Mutating an antibody Fv against PilZ

The starting design is an antibody Fv modelled against the bacterial pilus assembly protein PilZ.

Target sequence: MAEKRNINRYRKRLQLRFGENGPAHMAFTEDISESGLFIRTSRVYPPNTNLEIELLSIEDDELVNMKGVVMWAKAVPSALLRTAKKSGMGVKITNITSGEECYNKLLD

Starting design: VH: QVQLVQSGAEVKKPGASVKVSCKASGYTKSPHSIHWVRQAPGQGLEWMGWIIFQLGETNYAQKFQGRVTMTRDTSISTAYMELSRLRSDDTAVYYCARAIVFKGSPTNAQFDYWGQGTLVTVSS VL: DIQMTQSPSSLSASVGDRVTITCRASQSIEEYLNWYQQKPGKAPKLLIYAAFLLRSGVPSRFSGSGSGTDFTLTISSLQPEDFATYYCQQDESNSTTFGQGTKVEIK

The two are predicted to dock like this:
């Protein structure tokens, strides 16, 4: 496909839970887009892992339920955690199972 | 859109019990917890406990363990807090507050909706 | 329980001043810290959640920072309507706790 548009990324730190077999782990986003999330966490999964995600919209009093796939993961060793470097995962959204209108409002 | 409306003020004698209600109205799409927070005159906020509205599971602050009971009636969207063996230092405004519950973890307690408060006065 | 300690307990400041309120947790709470404003006779109002995320409708002069054990609420230019008591609150654990409050008075 020769026609790809730039995907706007919105720097938003949103509270979420995520996991491979249920959203067991708490973290925050660093940014969001129409197609993906950057999840800031030391608890990273390898690329191609399928995730369940519960994203909190406190303004809409709603959890956005989604499924995603890990596209990249970056783990910062504990010796470097005092630096500006951040562990995390780039996650592609594969499905928003509930709260899609709520998620779209967050893309501002 | 969400509104929490509490029952009216109460005057009680020491040794009695009080039961305060908190009725939720408006739209909700996600599981939530109701927390109870009290504030004695001129004092700060004191968390008493929570109930997960959909499950009925409770967690009480250690200070109130044995004296507080939190319940709910899902058919009328109402949560209750009952405090027994009242003492004069239980005189306070009692608030209910609501937070969304994440699946598997009720620790989220960002209180974006509060009731108007219920004054409970305990006097001889 | 995680103890939350606010400093100062009260302060007086002039309109236009920068006001800083601190909150310290007895153990790490990462970024699970909320700030509330309470005016006399009213229920508390959530200002900031997740240490630094501003609720919609809250003026941009309010900001939060910190992670771990030490947190700060800043009002960059104090306004007359900012008379209130401010509370921090941790929600990292099942037993949420509040700081004791900081009363802000205008000189």
């Amino acid at each position: 496909m020769a026609e790809k548009r730039n995907i706007n990324r919105y720097r938003k730190r949103l509270q979420l839970r995520f996991g491979e077999n249920g959203p067991a782990h708490m973290a925050f986003t660093e940014d969001i887009s129409e197609s993906g999330l950057f999840i800031r966490t030391s608890r990273v999964y390898p690329p191609n892992t399928n995730l369940e995600i519960e994203l909190l919209s406190i303004e809409d009093d709603e959890l956005v339920n989604m499924k995603g796939v890990v596209m990249w993961a970056k783990a910062v060793p504990s010796a470097l955690l005092r630096t500006a470097k951040k562990s995390g995962m780039g996650v592609k959204i594969t499905n928003i199972t509930s709260g899609e209108e709520c998620y779209n409002k967050l893309l501002d | 859109q969400v509104q929490l409306v509490q029952s009216g003020a109460e005057v009680k004698k020491p040794g009695a019990s009080v039961k305060v209600s908190c009725k939720a109205s408006g739209y909700t799409k996600s599981p939530h917890s109701i927390h109870w927070v009290r504030q004695a005159p001129g004092q700060g906020l004191e968390w008493m406990g929570w109930i997960i509205f959909q499950l009925g599971e409770t967690n009480y602050a250690q200070k109130f363990q044995g004296r507080v009971t939190m319940t709910r009636d899902t058919s009328i969207s109402t949560a209750y807090m009952e405090l027994s063996r009242l003492r004069s230092d239980d005189t306070a405004v009692y608030y209910c507050a609501r937070a969304i519950v994440f699946k598997g973890s009720p620790t989220n307690a960002q209180f974006d909706y509060w009731g108007q408060g219920t004054l409970v006065t305990v006097s001889s | 329980d995680i103890q939350m300690t606010q400093s100062p307990s009260s302060l007086s400041a002039s309109v236009g001043d920068r006001v800083t309120i601190t909150c310290r947790a007895s153990q790490s709470i990462e970024e699970y810290l909320n700030w509330y404003q309470q005016k006399p006779g009213k229920a508390p109002k959530l200002l900031i959640y997740a240490a630094f995320l501003l609720r919609s409708g809250v003026p941009s002069r309010f900001s939060g920072s910190g992670s771990g054990t030490d947190f700060t609420l800043t009002i960059s230019s104090l306004q007359p309507e900012d008379f209130a008591t401010y509370y921090c609150q941790q929600d990292e654990s099942n037993s949420t706790t509040f700081g004791q409050g900081t009363k802000v008075e205008i000189k």

Binding throughout is an in silico prediction: both structures and outcomes are computed, not measured. Numbering runs sequentially along each chain. Binder residues carry the label VH or VL, and unlabelled residues belong to the target.

The Fv covers a face made largely of strands, together with a short helical stretch beside it. In CDR-H3, VH Phe102 lies against Arg17, Glu54, Leu56 and Leu63, while VH Arg98 forms a salt bridge with Asp61. CDR-H1 reaches Glu62 and Leu63. The light chain rests on Arg13, Met26, Phe28, Ile58 and Glu59. Each variant is built on, and compared with, the best design so far, called the baseline.

1. Per the model, binding after VH F102V and VL Y32R/L53Q moves sharply downward from the baseline. No reliable pose emerges, so we can only reason from the old contacts. Valine offers much less surface than the CDR-H3 ring it replaces, while the light chain puts a charge by Met26 and a polar amide by Arg13. Any of these could weaken packing.

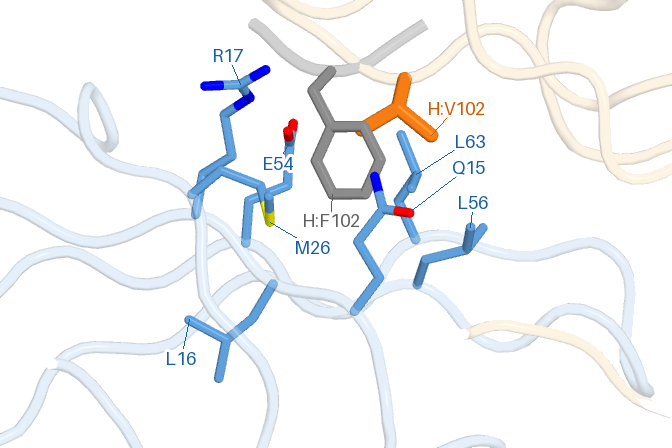
VH F102V near Arg17, Glu54, Leu56 and Leu63, with the old side chain gray, the new one orange and target residues blue. Only one of the repeated predictions is pictured each time, with dashes for its possible hydrogen bonds; the description keeps to bonds found in a majority of the models.

2. After VL Y32D/Y49L/L53R, the binder is expected to show a large loss in affinity, and the model cannot place it confidently. The mutations remove aromatic rings from Met26 (CDR-L1) and Ile58 (framework) and bring a positive charge toward Arg13 (CDR-L2). Lost packing and repulsion are both plausible causes.

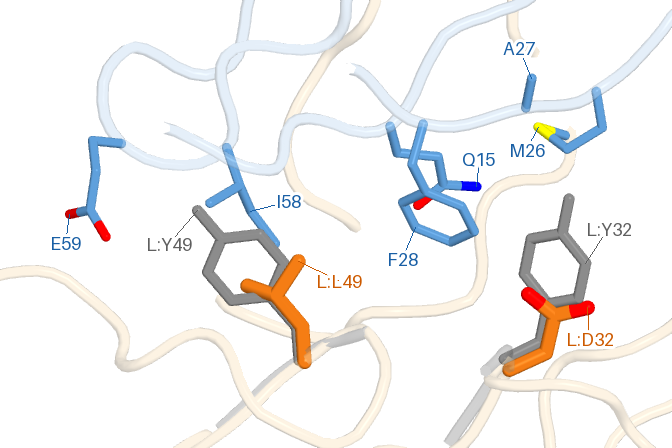
VL Y32D/Y49L laid onto the baseline pose, near Met26, Phe28 and Ile58.

3. Predicted effect on affinity of VL F52Y/L53F: strongly detrimental. Both original CDR-L2 residues lean on Arg13. The replacements look mild, an added hydroxyl and a ring in place of leucine, yet the pose becomes uncertain. This corner may have little room for extra bulk.

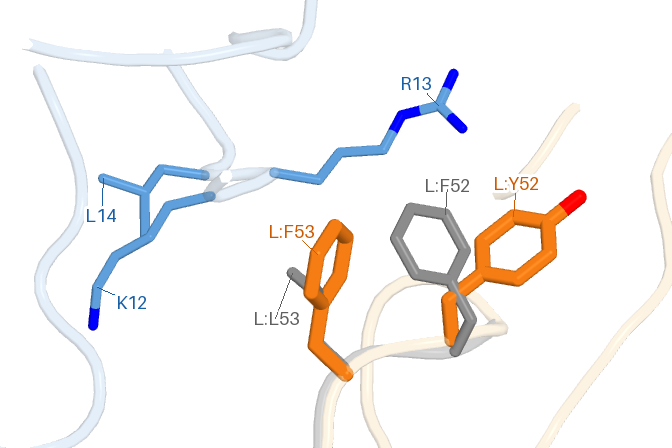
VL F52Y/L53F laid onto the baseline pose, beside Lys12, Arg13 and Leu14.

4. Swap in VH S30D/F102W/S105Y and the Fv ends up a far weaker binder in the model, with no dependable pose. VH Ser30 normally hydrogen-bonds to the Leu63 backbone, and aspartate there would bring negative charge near Glu62. The other mutations enlarge two CDR-H3 residues that already touch Arg17, so crowding is also possible.

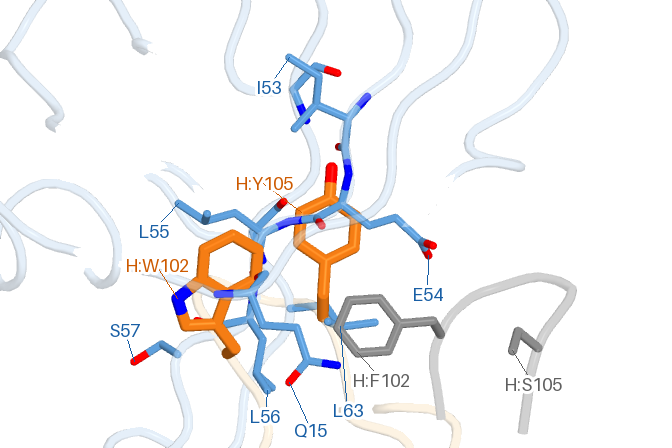
VH F102W/S105Y laid onto the baseline pose, near Glu54, Leu56 and Leu63.

5. There is reason to expect that VH D112T with VL Y32F makes binding stronger. Threonine keeps the CDR-H3 contact with Ile58 but removes a negative charge close to Asp61. Phenylalanine lies against Met26 as tyrosine does, without the hydroxyl. Relief of repulsion is the likeliest explanation, although neither mutation is tested alone. Both enter the baseline.

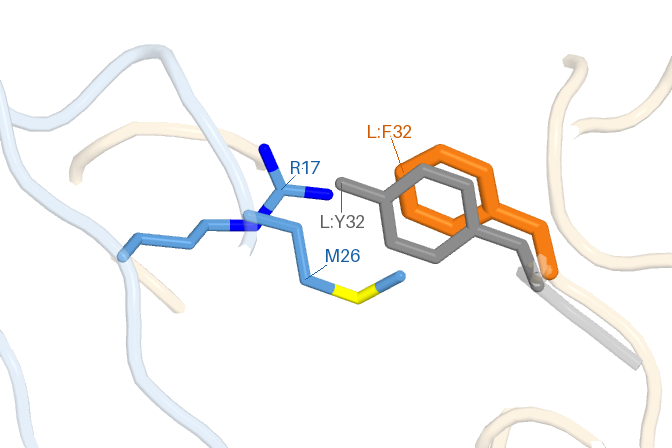
VL Y32F near Arg17 and Met26, with the old binder laid onto the new pose.

6. For VH K29Y/K103E, the predicted direction of binding is downward. In CDR-H1, tyrosine keeps the contact with Glu62, adds a backbone hydrogen bond to it and reaches Gly99. In CDR-H3, glutamate gives up lysine's salt bridge with Glu52 and its packing on Pro23, and sits close to the like-charged Glu54. That charge reversal probably outweighs the new contacts.

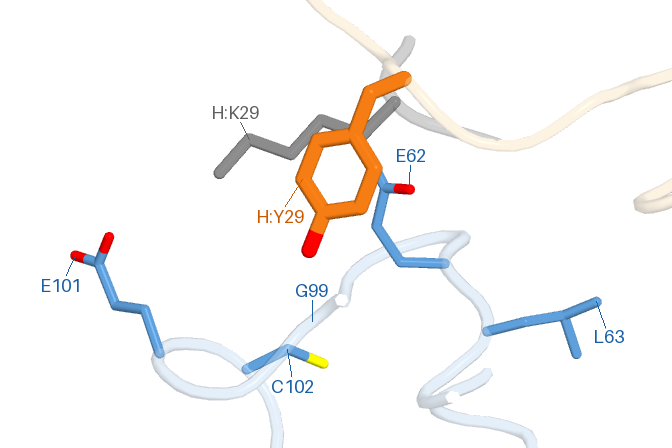
VH K29Y near Glu62, Leu63, Gly99 and Cys102.

7. Per the model, VH A99S/I100V with VL E31Y moves binding upward. VH Ser99, like alanine, makes no lasting contact. The shorter VH Val100 keeps Asp61 and Leu63 and trades Leu56 for Glu62, while VH Lys29 and VH Ser30 gain hydrogen bonds to Glu62. VL Tyr31 offers Phe28 an aromatic partner in place of a charged one. Any of this may help, and all three mutations carry forward.

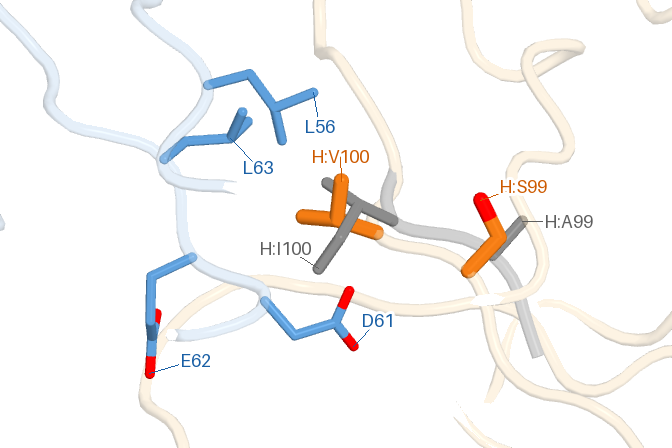
VH A99S/I100V near Leu56, Asp61, Glu62 and Leu63.

8. After VH V101I/K103F, the model projects a loss in affinity. VH position 101 only grazes Leu63 with either side chain. VH Phe103 retains the backbone hydrogen bond to Glu54 and touches Pro23, but removes a positive charge from an acidic neighbourhood. Other CDR-H3 contacts shift too: VH Gly104 loses Glu54, VH Ser105 loses Arg17 and VH Gln110 loses Gln15. The contacts gained evidently do not compensate.

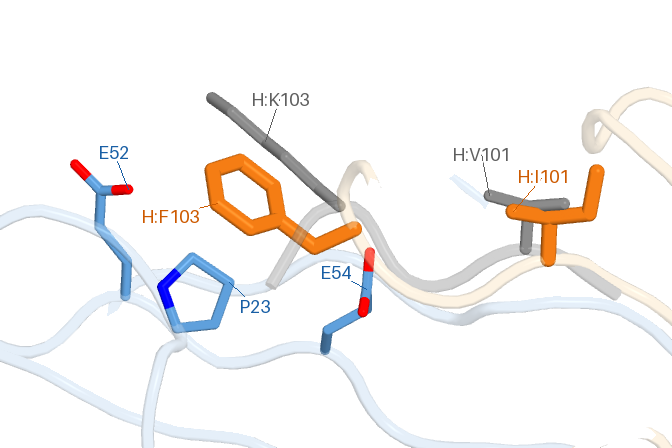
VH V101I/K103F near Pro23, Glu52 and Glu54.

9. The expected effect of VH R98M/T112S on affinity is detrimental. Serine preserves threonine's hydrogen bond to Asp61, but methionine cannot replace arginine's salt bridge and hardly reaches that residue. CDR-H1 also loses hydrogen bonds to Glu62. The missing positive charge is the natural suspect.

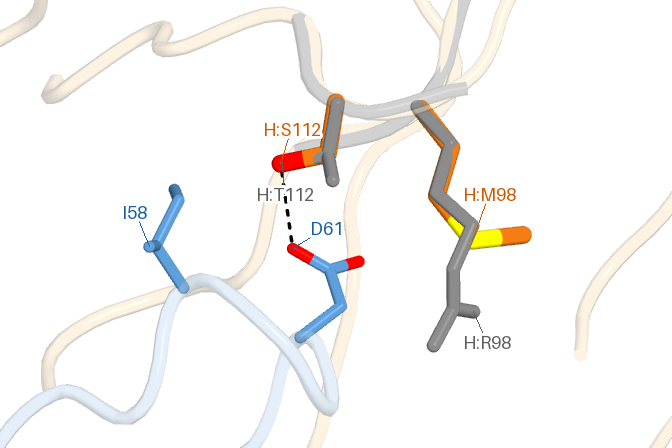
VH R98M/T112S near Ile58 and Asp61.

10. Swap in VH K29S and VL Y49N/S56K and the prediction is a weaker binder. VH Ser29 adds a hydrogen bond to Glu62. VL Asn49 finds one to Gln15 but abandons the ring's packing on Leu56 and Ile58. VL Lys56 still touches Glu59 but loses the backbone hydrogen bond, and VL Arg55 switches its salt bridge from Glu59 to Asp61. The new polar contacts seem a poor exchange for hydrophobic cover.

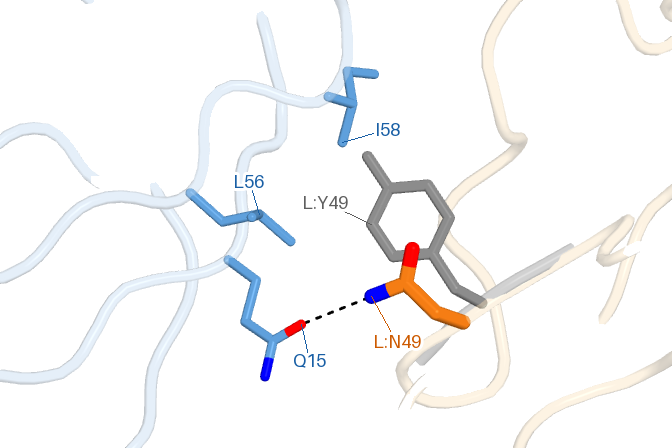
VL Y49N near Gln15, Leu56 and Ile58.

11. We can expect VH K29R with VL Y31I to leave binding about the same. Arginine adds a salt bridge with Glu62 and hydrogen bonds to Ser98 and the Leu63 backbone. Isoleucine touches Met26 as well as Phe28, while VH Gln110 loses its bond to Gln15. The contacts do not explain why a richer interface brings no gain. The baseline stays.

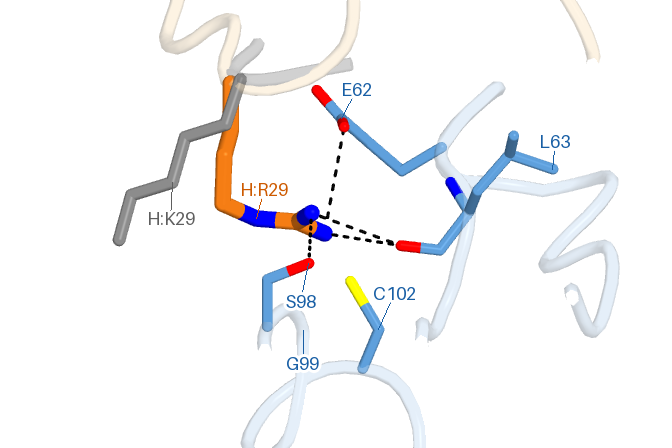
VH K29R near Glu62, Leu63 and Ser98.

12. Taking VH T28A/T112A with VL Y49S, the computed direction of binding is downward. VH position 28 is marginal to the interface before and after. VH Ala112 touches Asp61 but cannot make threonine's hydrogen bond. VL Ser49 keeps no steady contact with the target, and VL Arg55 again leaves Glu59 for Asp61. Taking the ring off Leu56 and Ile58 probably contributes.

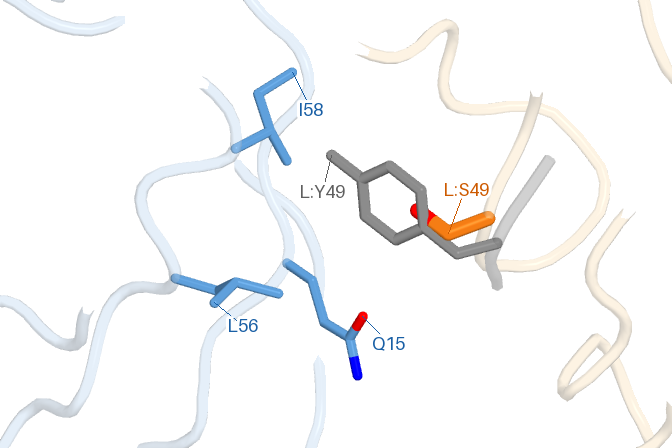
VL Y49S near Gln15, Leu56 and Ile58.

13. Per the model, binding after VH V101M and VL Y49I falls below the baseline. VH Met101 merely brushes Leu63, as valine does. VL Ile49 is hydrophobic, but only skims Gln15 and Leu56 and misses Ile58. VL Arg55 and VL Ser56 both lose their bonds to Glu59. This suggests that the framework tyrosine supplies reach and shape as well as hydrophobicity.

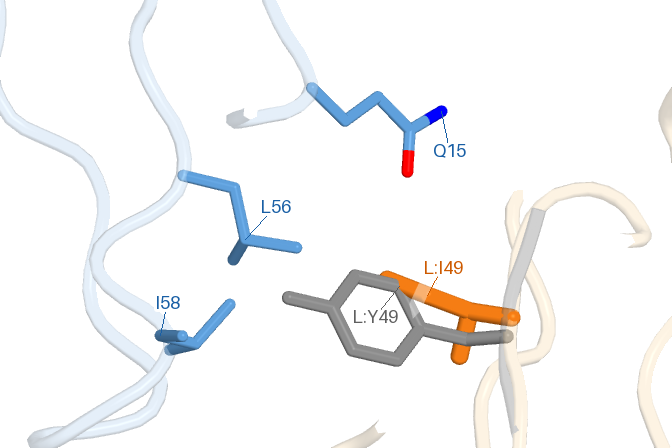
VL Y49I near Gln15, Leu56 and Ile58.

14. After VH K29Y/G104L, the binder is predicted to gain affinity. The tyrosine spreads over Glu62, Leu63, Ser98, Gly99 and Cys102 and hydrogen-bonds to the Leu63 backbone. The leucine exchanges glycine's backbone bond to Glu54 for packing on Gly22, Pro23 and Ala24, and VH Arg98 gains a salt bridge with Glu62. Added packing at both sites is a plausible cause. VH K29Y also appears in variant 6, which strengthens the case against VH K103E there. Both mutations join the baseline.

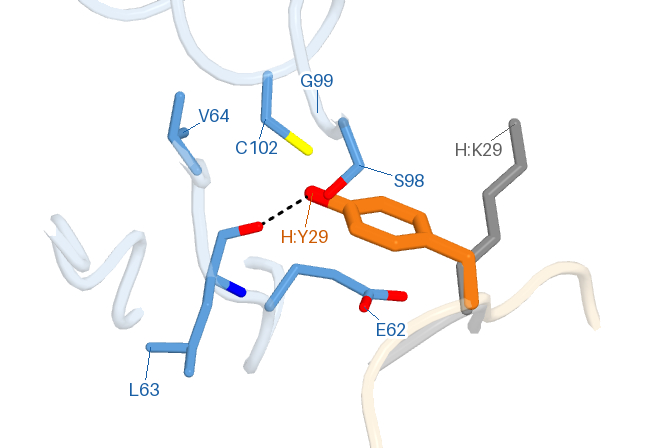
VH K29Y near Glu62, Leu63, Ser98, Gly99 and Cys102.

15. Modelled effect on affinity of VH K103G/T112E with VL S56D: severely detrimental. With no trustworthy pose, we again reason from the baseline. Glycine removes the side chain that lies on Pro23. Glutamate returns negative charge to the position beside Asp61, and aspartate puts another against Glu59. Repulsion from this acidic stretch is a likely contributor.

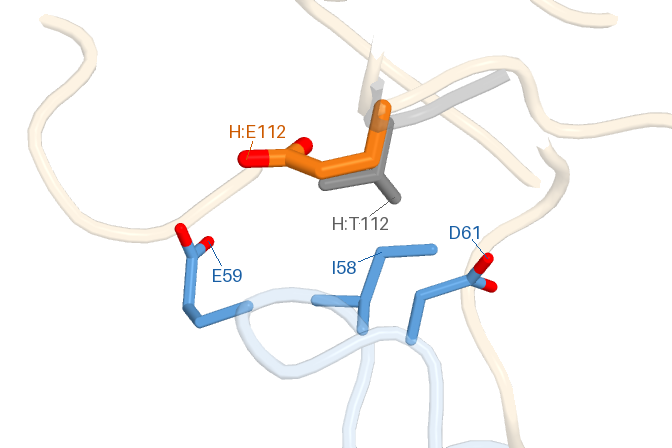
VH T112E laid onto the baseline pose, near Ile58, Glu59 and Asp61.

16. Swap in VH K103Y/L104Y and the computed result is a weaker binder. VH Tyr103 keeps the backbone bond to Glu54 and takes over the Gly22 to Ala24 patch, while VH Tyr104 has no stable contact. VH Ser105 also lets go of Arg17. One ring seems merely to replace the leucine's packing, at the cost of the lysine's charge.

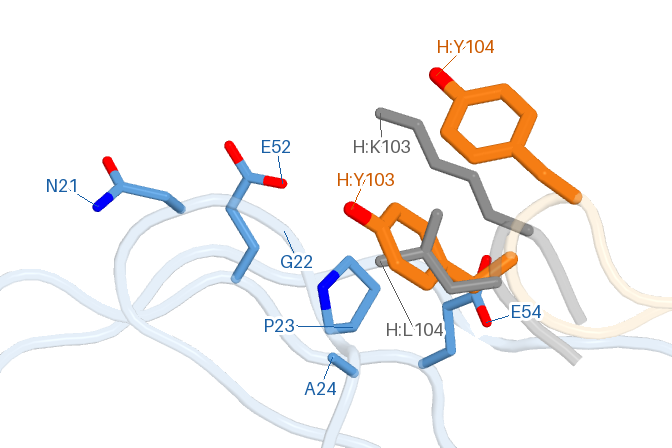
VH K103Y/L104Y near Gly22, Pro23, Ala24 and Glu54.

17. There is reason to expect that VH V100I/K103P/Q110G makes binding much weaker. VH Ile100 regains Leu56 but loses valine's backbone bond to Asp61. Proline, which has no backbone NH to donate, loses the hydrogen bond to Glu54 as well as the Pro23 contact. Glycine gives up the bond to Gln15. CDR-H3 thus loses polar anchors along its length, which may explain the size of the drop.

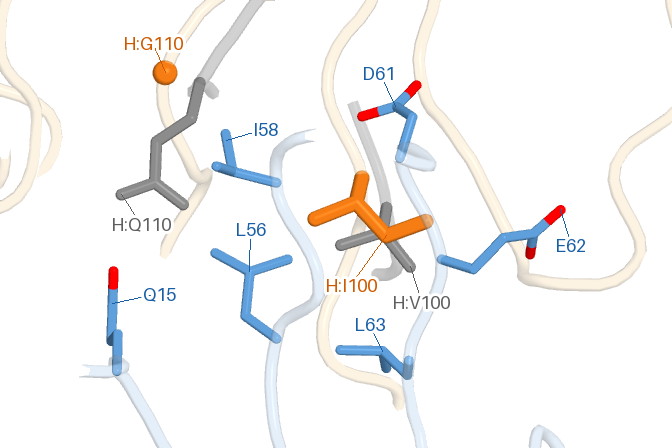
VH V100I/Q110G near Gln15, Leu56, Asp61 and Leu63.

The best design overall is variant 14, carrying VH K29Y/A99S/I100V/G104L/D112T and VL E31Y/Y32F. Its interface is modelled confidently, and its predicted binding is far better than that of the starting design.

Final design: VH: QVQLVQSGAEVKKPGASVKVSCKASGYTYSPHSIHWVRQAPGQGLEWMGWIIFQLGETNYAQKFQGRVTMTRDTSISTAYMELSRLRSDDTAVYYCARSVVFKLSPTNAQFTYWGQGTLVTVSS VL: DIQMTQSPSSLSASVGDRVTITCRASQSIEYFLNWYQQKPGKAPKLLIYAAFLLRSGVPSRFSGSGSGTDFTLTISSLQPEDFATYYCQQDESNSTTFGQGTKVEIK

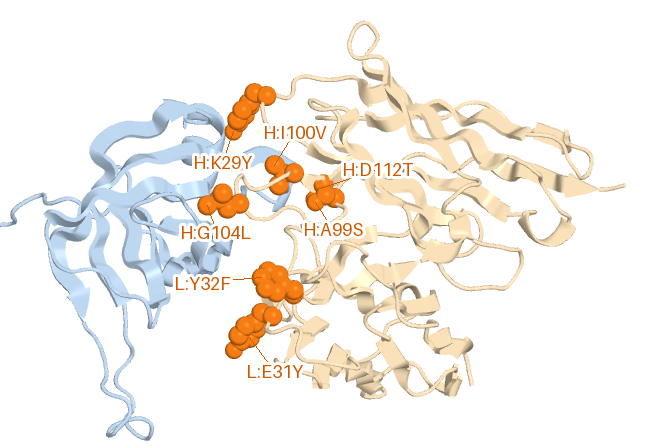
The final complex, with the target pale blue, the binder pale orange and side chains that differ from the start shown as orange spheres.

What does PilZ want from a binder? Because the mutations always come in groups, preferences at single positions remain inferences. Along the acidic stretch from Glu59 to Glu62, the predictions favor positive or neutral partners: arginine at VH 98 and VL 55, threonine at VH 112, and small hydrogen-bonding residues at VH 30 and VL 56. Near Glu52 and Glu54 they favor lysine at VH 103, where every replacement tried belongs to a poorer variant.

For packing, the predictions favor side chains of the appropriate size. In VH, these are Phe102 over Leu56 and Leu63, the compact Val100 beside Asp61, Tyr29 reaching toward Gly99 and Cys102, and Leu104 on the Pro23 patch. In VL, they are Tyr49 over Leu56 and Ile58, Phe32 on Met26, tyrosine or perhaps isoleucine at position 31 on Phe28, and Phe52 with Leu53 against Arg13.

The predictions argue against adding carboxylates near the target's acidic residues, shrinking VL Tyr49, resizing VH Phe102, enlarging the pair against Arg13, or breaking the backbone hydrogen bond from VH 103 to Glu54. Extra contacts alone do not guarantee better predicted binding, and the favored designs add them while keeping these anchors in place.